Researcher: The target is a YCII-related domain-containing protein from Oomycota: MLRTIRQVTARSPLSFRAMSTAVDKKFYILRYEYVGDILDRRGPFRAEHLERAVNAKKDGHVVMGGALVNPPDAGVFIFNVADKTLIEDFAKADPYVLNDLVTSYSIREWTVVV

The starting nanobody is: QLQLVESGGGLVQPGGSLRLSCEASGFTGSIGTTGWYRQAPGKQRELVAFILEDGITGYADSVKGRFTISRDNAKNTVYLQMNSLRPEDTAIYYCATLAEREGGVIEGKTYWGKGTPVTVSS

Backbone model:
């Protein structure tokens, strides 16, 4: 009845890379190309746009995001997801895209070394 | 080559109805969000209604309860049913589809139809 010590030694294999069963995530760059008058036109849509980005970061999908400056002609979001469909859905429902503030976007995988 | 053709515009009395159609052809990738936009003289083009791939819809406040967007996937056609029309609905109505081209890089871009004029006489 006192074989609990043997059960303890059996737990040692739990140190293997069992974490390898985690879904393989990759890093992607989502880039928006903005209209030239983005700063003049974004006002009505900006709060929702930012909230969506913040929620995607809270959900663990977006690592960081922002806009280029001088000129403010592009938005960039770094995604860490297993499925590019999440990024596509994010872009397709973005109020900036829906309201014609983004002329095009691209989604590209990249290798992160640092 | 993705092409969008609108139809169903015209002249209608206030309180009347029109149904706009947007037929898409020439697909080379996935079709994303499709929307109806309008541009009145001297104003910027504005979103009126949209429908996502999963069927979720959204509307501008000015048309909620009066306009309905729908899609028939078998016909590659998106509709805008416009009821209780008002003079301020007078505009050129455009459909637009956000389409993605796939390859090593996903590229998304909005494609526009030529527009169909709608006039609501006051």
């Amino acid at each position: 009845m006192l074989r609990t010590i043997r059960q303890v030694t059996a737990r040692s294999p739990l140190s293997f890379r069992a974490m390898s069963t985690a879904v393989d995530k990759k890093f992607y760059i989502l880039r928006y190309e903005y209209v030239g008058d983005i700063l003049d036109r974004r006002g009505p849509f900006r709060a929702e746009h930012l909230e969506r980005a913040v929620n995607a970061k809270k959900d663990g999908h977006v690592v960081m995001g922002g806009a280029l400056v001088n000129p403010p002609d592009a938005g960039v979001f770094i995604f860490n997801v297993a499925d590019k469909t999440l990024i596509e859905d994010f872009a397709k429902a973005d109020p900036y895209v829906l309201n014609d503030l983004v002329t095009s976007y691209s989604i590209r995988e990249w290798t992160v070394v640092v | 080559q993705l092409q969008l053709v609108e139809s169903g515009g015209g002249l209608v009395q206030p309180g009347g109805s029109l149904r706009l159609s947007c037929e898409a052809s020439g697909f080379t990738g996935s079709i994303g969000t499709t929307g109806w936009y309008r541009q009145a003289p001297g104003k910027q083009r504005e979103l009126v209604a949209f429908i996502l791939e999963d069927g979720i819809t959204g509307y501008a406040d000015s048309v909620k309860g009066r306009f309905t967007i729908s899609r028939d996937n078998a016909k590659n056609t998106v509709y805008l049913q416009m009821n209780s029309l008002r003079p301020e609905d007078t505009a050129i109505y455009y459909c637009a589809t956000l389409a993605e081209r796939e390859g090593g890089v996903i590229e998304g871009k909005t494609y526009w139809g030529k527009g169909t004029p709608v006039t609501v006489s006051s």

Modeller: However plausible they seem, the structures and binding effects here are all computed, not measured.

Researcher: Numbering sequentially along each chain, rank E53D against the running best, our starting design. Which binds more strongly?

Modeller: The starting design is predicted to bind far more strongly. Its Glu53, in CDR2, rests against target Lys92 and forms a salt bridge with it. Aspartate keeps the charge but is a methylene shorter, and the variant has no reliable bound structure. Reach may matter in this sequence context, though that is an inference.

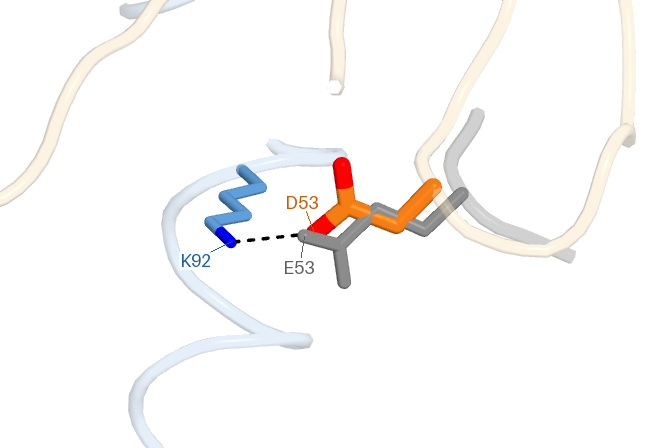
E53D beside target Lys92, with the old side chain in gray, the new one in orange and the target's residue in blue. Only one of the repeated predictions is pictured each time, with dashes for its possible hydrogen bonds; a bond that most other predictions lack is treated as absent in the text.

Researcher: Is the I106E design a poorer binder than the running best?

Modeller: Yes, a much poorer one in the predictions. Binder Ile106, in CDR3, packs against target Lys84, Glu88 and Ile107, and its backbone hydrogen-bonds to that of Ile107. With glutamate, no dependable complex emerges. It probably sacrifices nonpolar packing while bringing a negative charge toward target Glu88.

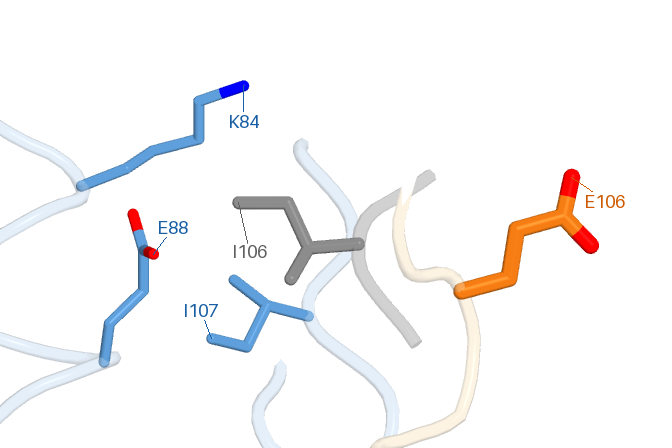
I106E laid onto the earlier design's pose, with target Lys84, Glu88 and Ile107.

Researcher: Should I expect T33L to leave binding intact, or change it?

Modeller: Expect a change for the worse. Binder Thr33, in CDR1, only grazes target Lys92 and Leu98. Leucine does pack against target Leu98, but binder Glu53 loses its packing against Lys92. The larger side chain may gain its hydrophobic contact at the expense of a more useful one nearby.

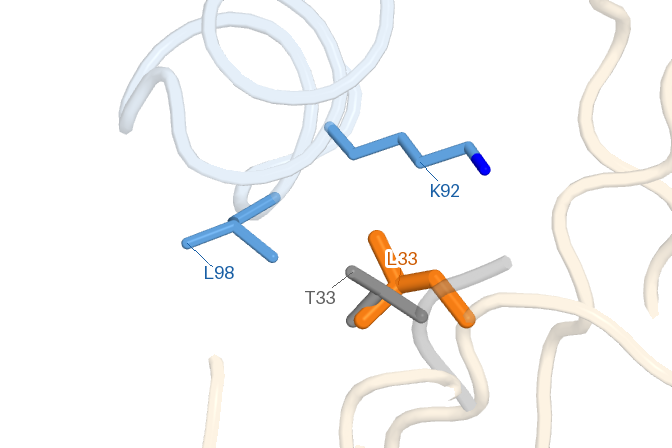
T33L with target Lys92 and Leu98.

Researcher: If L52F/I106H were the only difference from the running best, would binding remain the same?

Modeller: No, it is predicted to fall sharply. Binder Leu52, in CDR2, has only slight contact with target Lys92 and Ala93, whereas binder Ile106 is well packed. The variant cannot be placed on the target with confidence. A flat, more polar histidine may be a poor stand-in for isoleucine, but either substitution could be responsible.

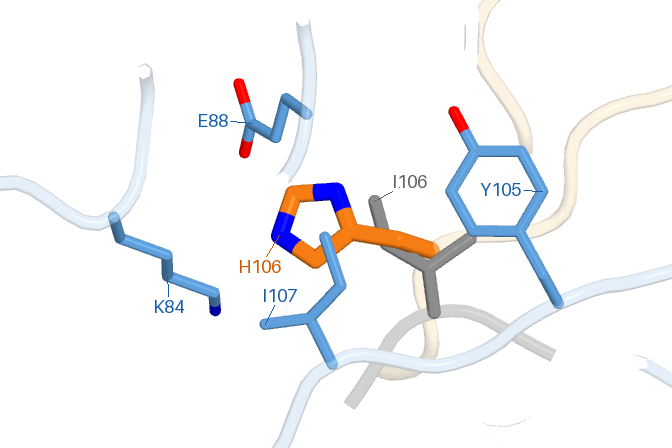
I106H with target Lys84, Glu88, Tyr105 and Ile107.

Researcher: I'm worried S30I/T110D might wreck binding. Should I be?

Modeller: Yes, binding is predicted to worsen greatly. In the binder, Ser30 of CDR1 makes no lasting contact, and Thr110 of CDR3 just brushes target Thr103. Swapping these small hydroxyl side chains for a hydrophobic one and an acid leaves the binding mode uncertain. Such sparse contacts don't explain so large a loss.

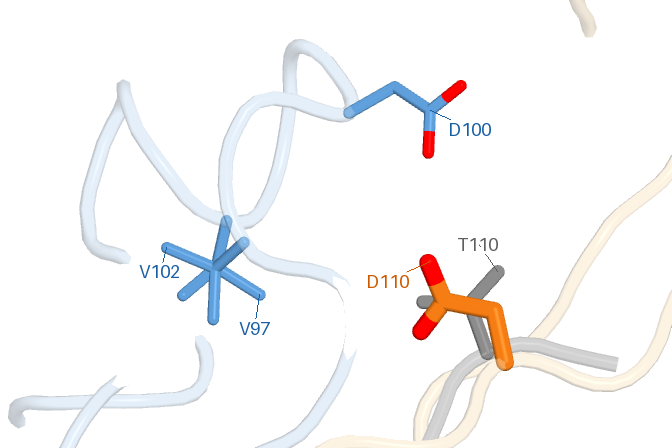
T110D superimposed on the earlier design's pose, with target Val97, Asp100 and Val102.

Researcher: Would G32W/T33Q be a step backward for this binder?

Modeller: Yes, modelled binding is far worse. Binder Gly32 has no steady contact, and its CDR1 neighbour Thr33 only skims target Lys92 and Leu98. Both substitutions add bulk, and no convincing bound arrangement results. Crowding or a change in loop shape is possible, but this design cannot separate their effects.

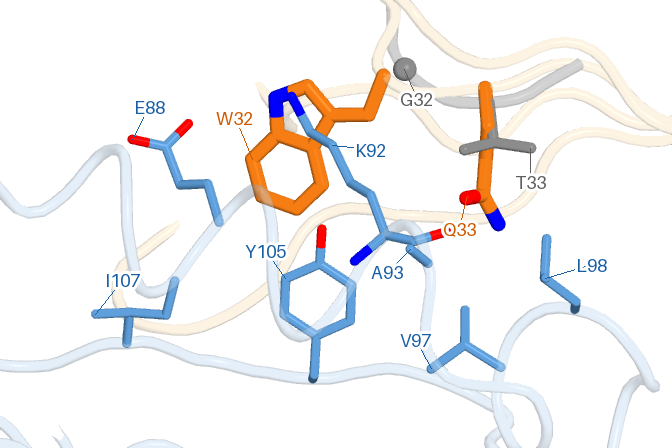
G32W/T33Q laid onto the earlier design's pose, with target residues including Glu88, Lys92, Leu98 and Tyr105.

Researcher: Rank F50L/V105E against the running best: which binds more strongly?

Modeller: The running best, by a wide predicted margin. Binder Phe50, in CDR2, lies against target Leu98, and binder Val105, in CDR3, against target Arg108. Leucine gives up the broad aromatic face, and glutamate replaces a compact nonpolar group. An acid might seem a natural partner for arginine, but there is no trustworthy pose to support that pairing, and neither substitution can be blamed individually.

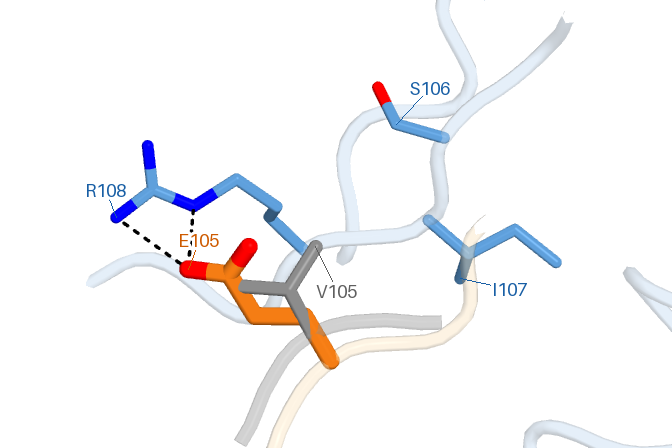
V105E with target Ser106, Ile107 and Arg108.

Researcher: Does G108D make a poorer binder than the running best?

Modeller: Yes, it is computed to be far poorer. Binder Gly108, in CDR3, shares a backbone hydrogen bond with Tyr105 on a target strand. With aspartate, the complex is no longer well defined. Where main chains approach this closely, there may be little room for a side chain, particularly a charged one.

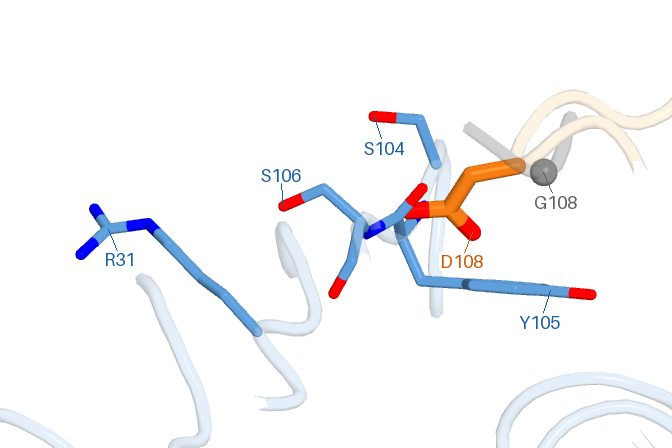
G108D superimposed on the earlier design's pose, with target Arg31, Ser104, Tyr105 and Ser106.

Researcher: Would T33F leave binding intact, or change it?

Modeller: It changes predicted binding much for the worse. Binder Thr33 touches target Lys92 and Leu98 lightly, while the phenylalanine design finds no reliable placement. With leucine also unfavourable, I infer that this position has little space for a large hydrophobic group. A light contact need not mean a cavity waiting to be filled.

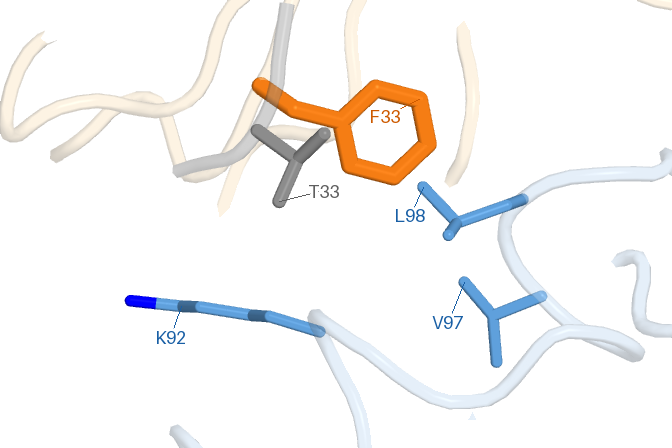
T33F with target Lys92, Val97 and Leu98.

Researcher: With S30W as the only difference from the running best, would binding stay the same?

Modeller: No, it is expected to drop steeply. Binder Ser30 has no persistent partner on the target, yet the tryptophan design lacks a credible bound structure. The contacts don't account for this. A bulky ring might disturb the shape of CDR1, but that is speculation.

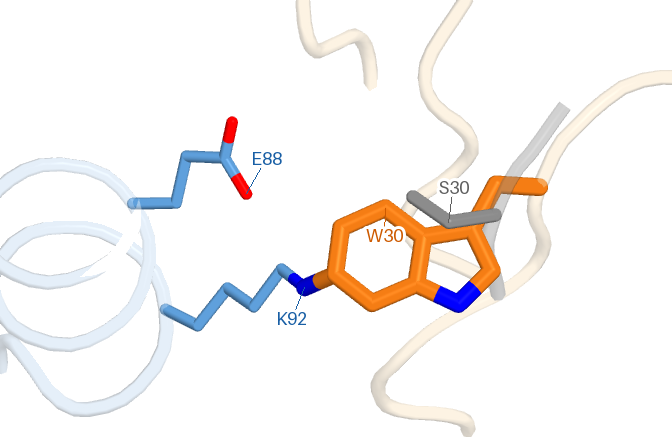
S30W with target Glu88 and Lys92.

Researcher: Should I worry that E107A might damage binding?

Modeller: Yes, binding is predicted to worsen. Binder Glu107, in CDR3, hardly contacts target Tyr105 and Ser106. Alanine packs against both and against target Ile107, and forms a backbone hydrogen bond with Tyr105, while binder Lys109 gains contact with target Ser104. However, binder Glu100 loses its packing against target Glu88 and Tyr105 and its hydrogen bond to Tyr105. Those losses seem to outweigh the gains.

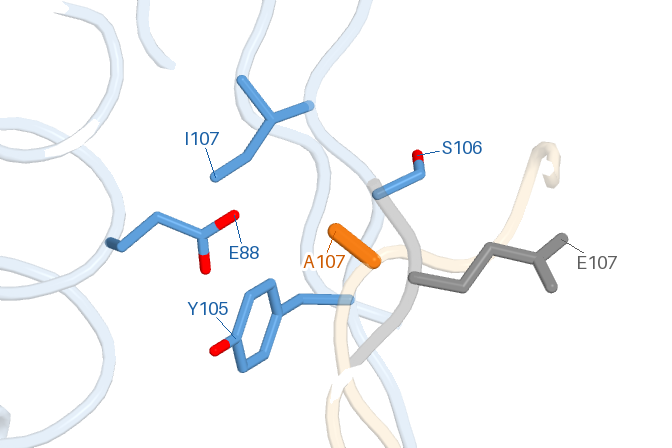
E107A with target Glu88, Tyr105, Ser106 and Ile107.

Researcher: Would E100L/I106V be a step backward?

Modeller: Yes, a large one in predicted binding. Binder Glu100, in CDR3, packs against target Glu88, Lys92 and Tyr105, forming a salt bridge with the lysine and a hydrogen bond with the tyrosine. Leucine would remove its charge conflict with Glu88 but can make neither polar interaction, and valine trims the packing surface of binder Ile106. The pose becomes uncertain, and either substitution may contribute.

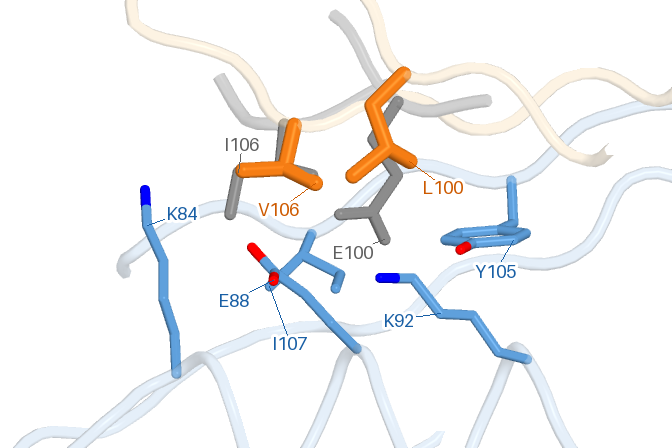
E100L/I106V with target Lys84, Glu88, Lys92, Tyr105 and Ile107.

Researcher: Between I106Y and the running best, which binds more strongly?

Modeller: The running best is modelled as much stronger. Tyrosine yields no dependable complex, whereas binder Ile106 nestles among target Lys84, Glu88 and Ile107. Since glutamate also fares badly here, the site appears to suit a branched aliphatic side chain better than a charged one or a large ring.

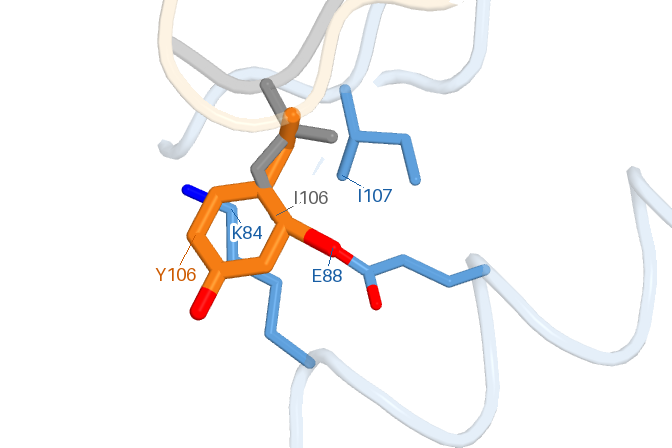
I106Y with target Lys84, Glu88 and Ile107.

Researcher: Is the E53Y design a poorer binder than the running best?

Modeller: Yes, far poorer by prediction. Neutral tyrosine cannot reproduce the salt bridge from binder Glu53 to target Lys92, and the variant has no clear binding mode. Lost charge pairing is a likely cause, perhaps compounded by the ring's bulk.

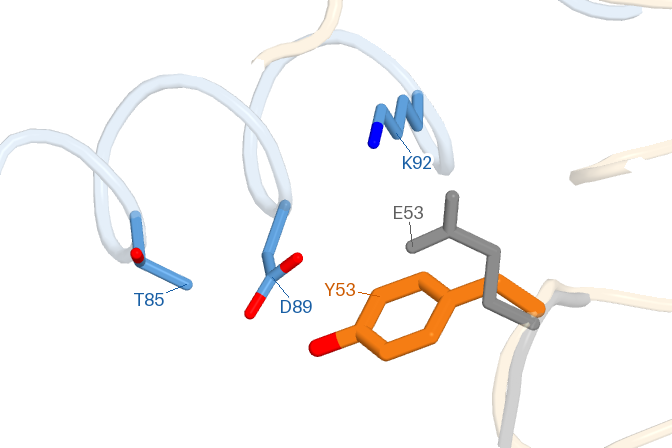
E53Y laid onto the earlier design's pose, with target Thr85, Asp89 and Lys92.

Researcher: Should I expect G108F to preserve binding, or change it?

Modeller: Expect a large change for the worse. Binder Gly108 bonds to the backbone of target Tyr105, but with phenylalanine the nanobody cannot be reliably positioned. An acid and a hydrophobic ring both fare badly, which points toward limited space or a backbone conformation that favours glycine.

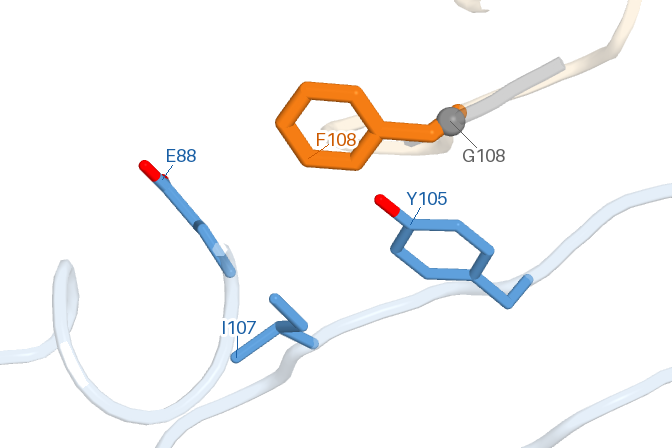
G108F with target Glu88, Tyr105 and Ile107.

Researcher: If E102R were the only difference from the running best, would binding remain the same?

Modeller: No, it is predicted to increase. Binder Glu102, in CDR3, sits near Glu88 on a target helix, putting like charges together. Arginine forms a salt bridge with that same residue, so the gain plausibly comes from turning repulsion into attraction. The E102R design becomes the running best.

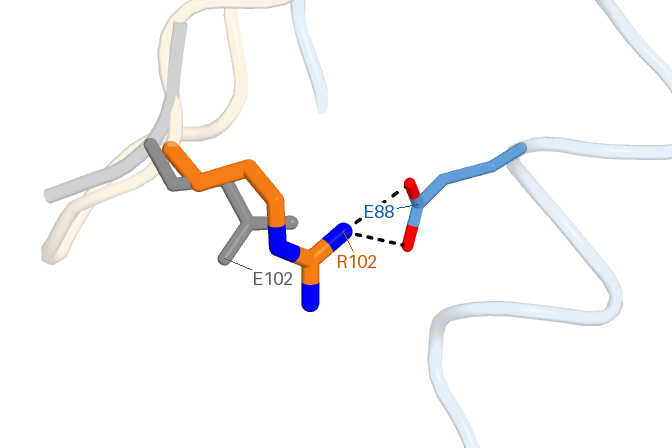
E102R with target Glu88.

Researcher: I'm worried E53D, now on top of E102R, might wreck binding. Should I be?

Modeller: No, here it is predicted to enhance it. Binder Asp53 keeps the salt bridge to target Lys92, though it loses the packing there and lies near the like-charged target Asp89. Binder Leu52 gains packing against target Ala93. The contacts don't fully explain the reversal, but Arg102 is the only difference from the earlier E53D design and may steady the complex enough for the shorter acid to work. E53D/E102R is carried forward.

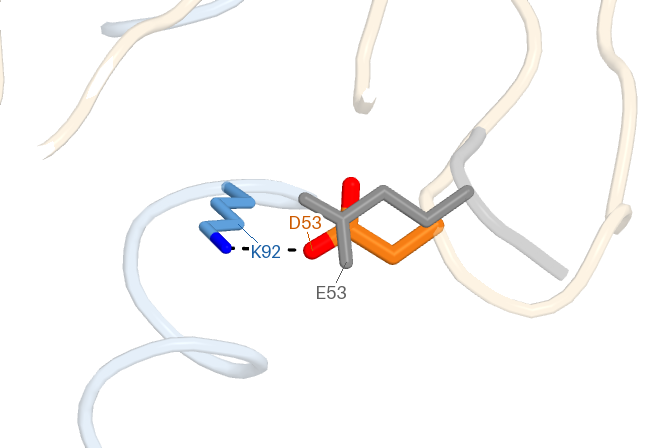
E53D with target Lys92.

Researcher: Would G108R be a step backward for this binder?

Modeller: Yes, computed binding worsens severely. There is no secure pose in which to judge whether binder Gly108's backbone bond to target Tyr105 survives the substitution. Acidic, aromatic and now basic replacements all do badly, suggesting that the difficulty lies in adding a side chain, whatever its charge.

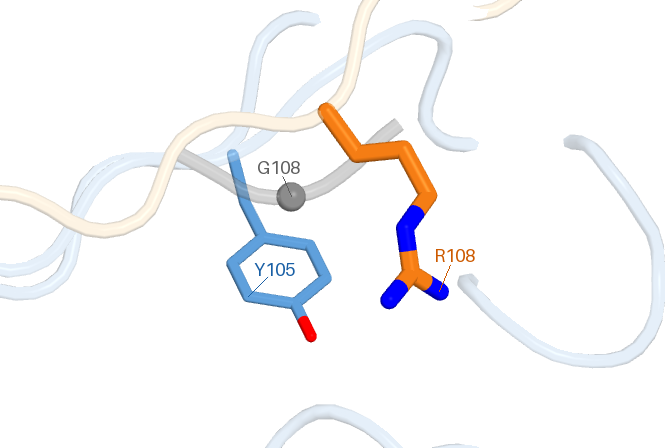
G108R with target Tyr105.

Researcher: Rank G32K/G104A against the running best: which binds more strongly?

Modeller: The variant is predicted to be stronger, and becomes the running best. Neither binder glycine has a steady contact. The new Lys32, in CDR1, forms a salt bridge with target Glu88 and packs against target Lys92, while Ala104, in CDR3, just grazes target Ile107.

Elsewhere, binder Asp54 gains a salt bridge to target Lys92, binder Lys109 packs against target Ser104, and binder Asp53 is no longer close to target Asp89. In exchange, binder Leu52 and Glu100 lose their packing against target Ala93 and Lys92, respectively. Better charge matching is a plausible explanation, but neither substitution appears alone, so the credit belongs to the pair.

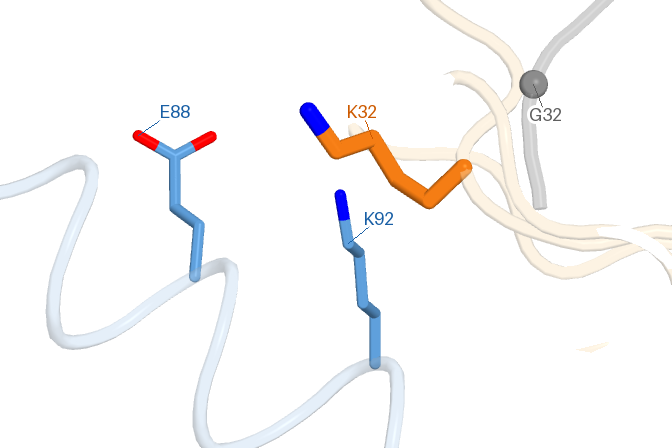
G32K with target Glu88 and Lys92.

Researcher: Which design is best overall?

Modeller: G32K/E53D/E102R/G104A, which is predicted to bind far better than the start and has a confidently modelled interface. Its sequence is: QLQLVESGGGLVQPGGSLRLSCEASGFTGSIKTTGWYRQAPGKQRELVAFILDDGITGYADSVKGRFTISRDNAKNTVYLQMNSLRPEDTAIYYCATLAERRGAVIEGKTYWGKGTPVTVSS

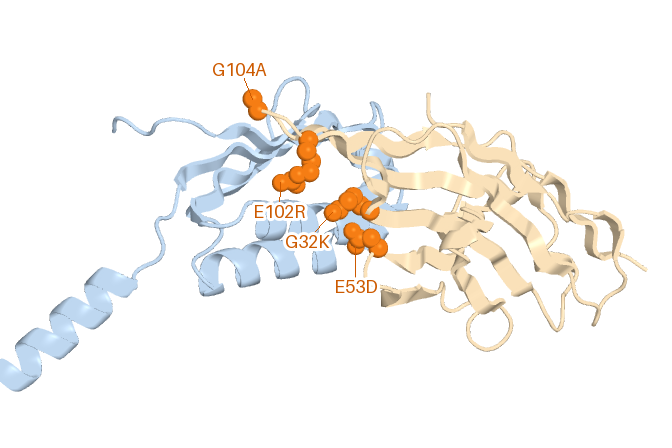
The whole final complex, with the target in pale blue, the binder in pale orange and the side chains that differ from the start as orange spheres.

Researcher: What does this target want from a binder?

Modeller: The predictions favour complementary charges at the helical target residues Glu88 and Lys92. Glu88 pairs with long basic side chains, binder Lys32 and Arg102, while Lys92 pairs with the binder acids Asp53 and Asp54. The preferred acid at position 53 depends on context: glutamate in the starting design, aspartate once Arg102 is present.

Along the target strand, they favour close backbone pairing from CDR3, with binder Ile106 bonded to target Ile107 and binder Gly108 to target Tyr105. Isoleucine supplies aliphatic packing, and glycine probably permits the close approach. Binder Glu100 seems worth keeping for its hydrogen bond to Tyr105, despite its proximity to target Glu88.

Around target Leu98, the best design keeps hydrophobic packing from binder Leu47 and Phe50, with binder Tyr37 hydrogen-bonding to its backbone. The binder's own Leu98 lies against target Lys92, Val97 and Tyr105, and its framework residues Arg45 and Trp112 meet target Asp100 through a salt bridge and packing. None of these is varied alone, so their importance is inferred from the modelled structure.

The predictions argue against replacing binder Ile106 or Gly108, putting large hydrophobic groups at binder positions 30 or 33, trading the acid at 53 for tyrosine, or leaving an acid at 102. They also caution against pursuing extra contacts for their own sake: T33L and E107A each gain packing locally, lose interactions elsewhere and are predicted to bind less well.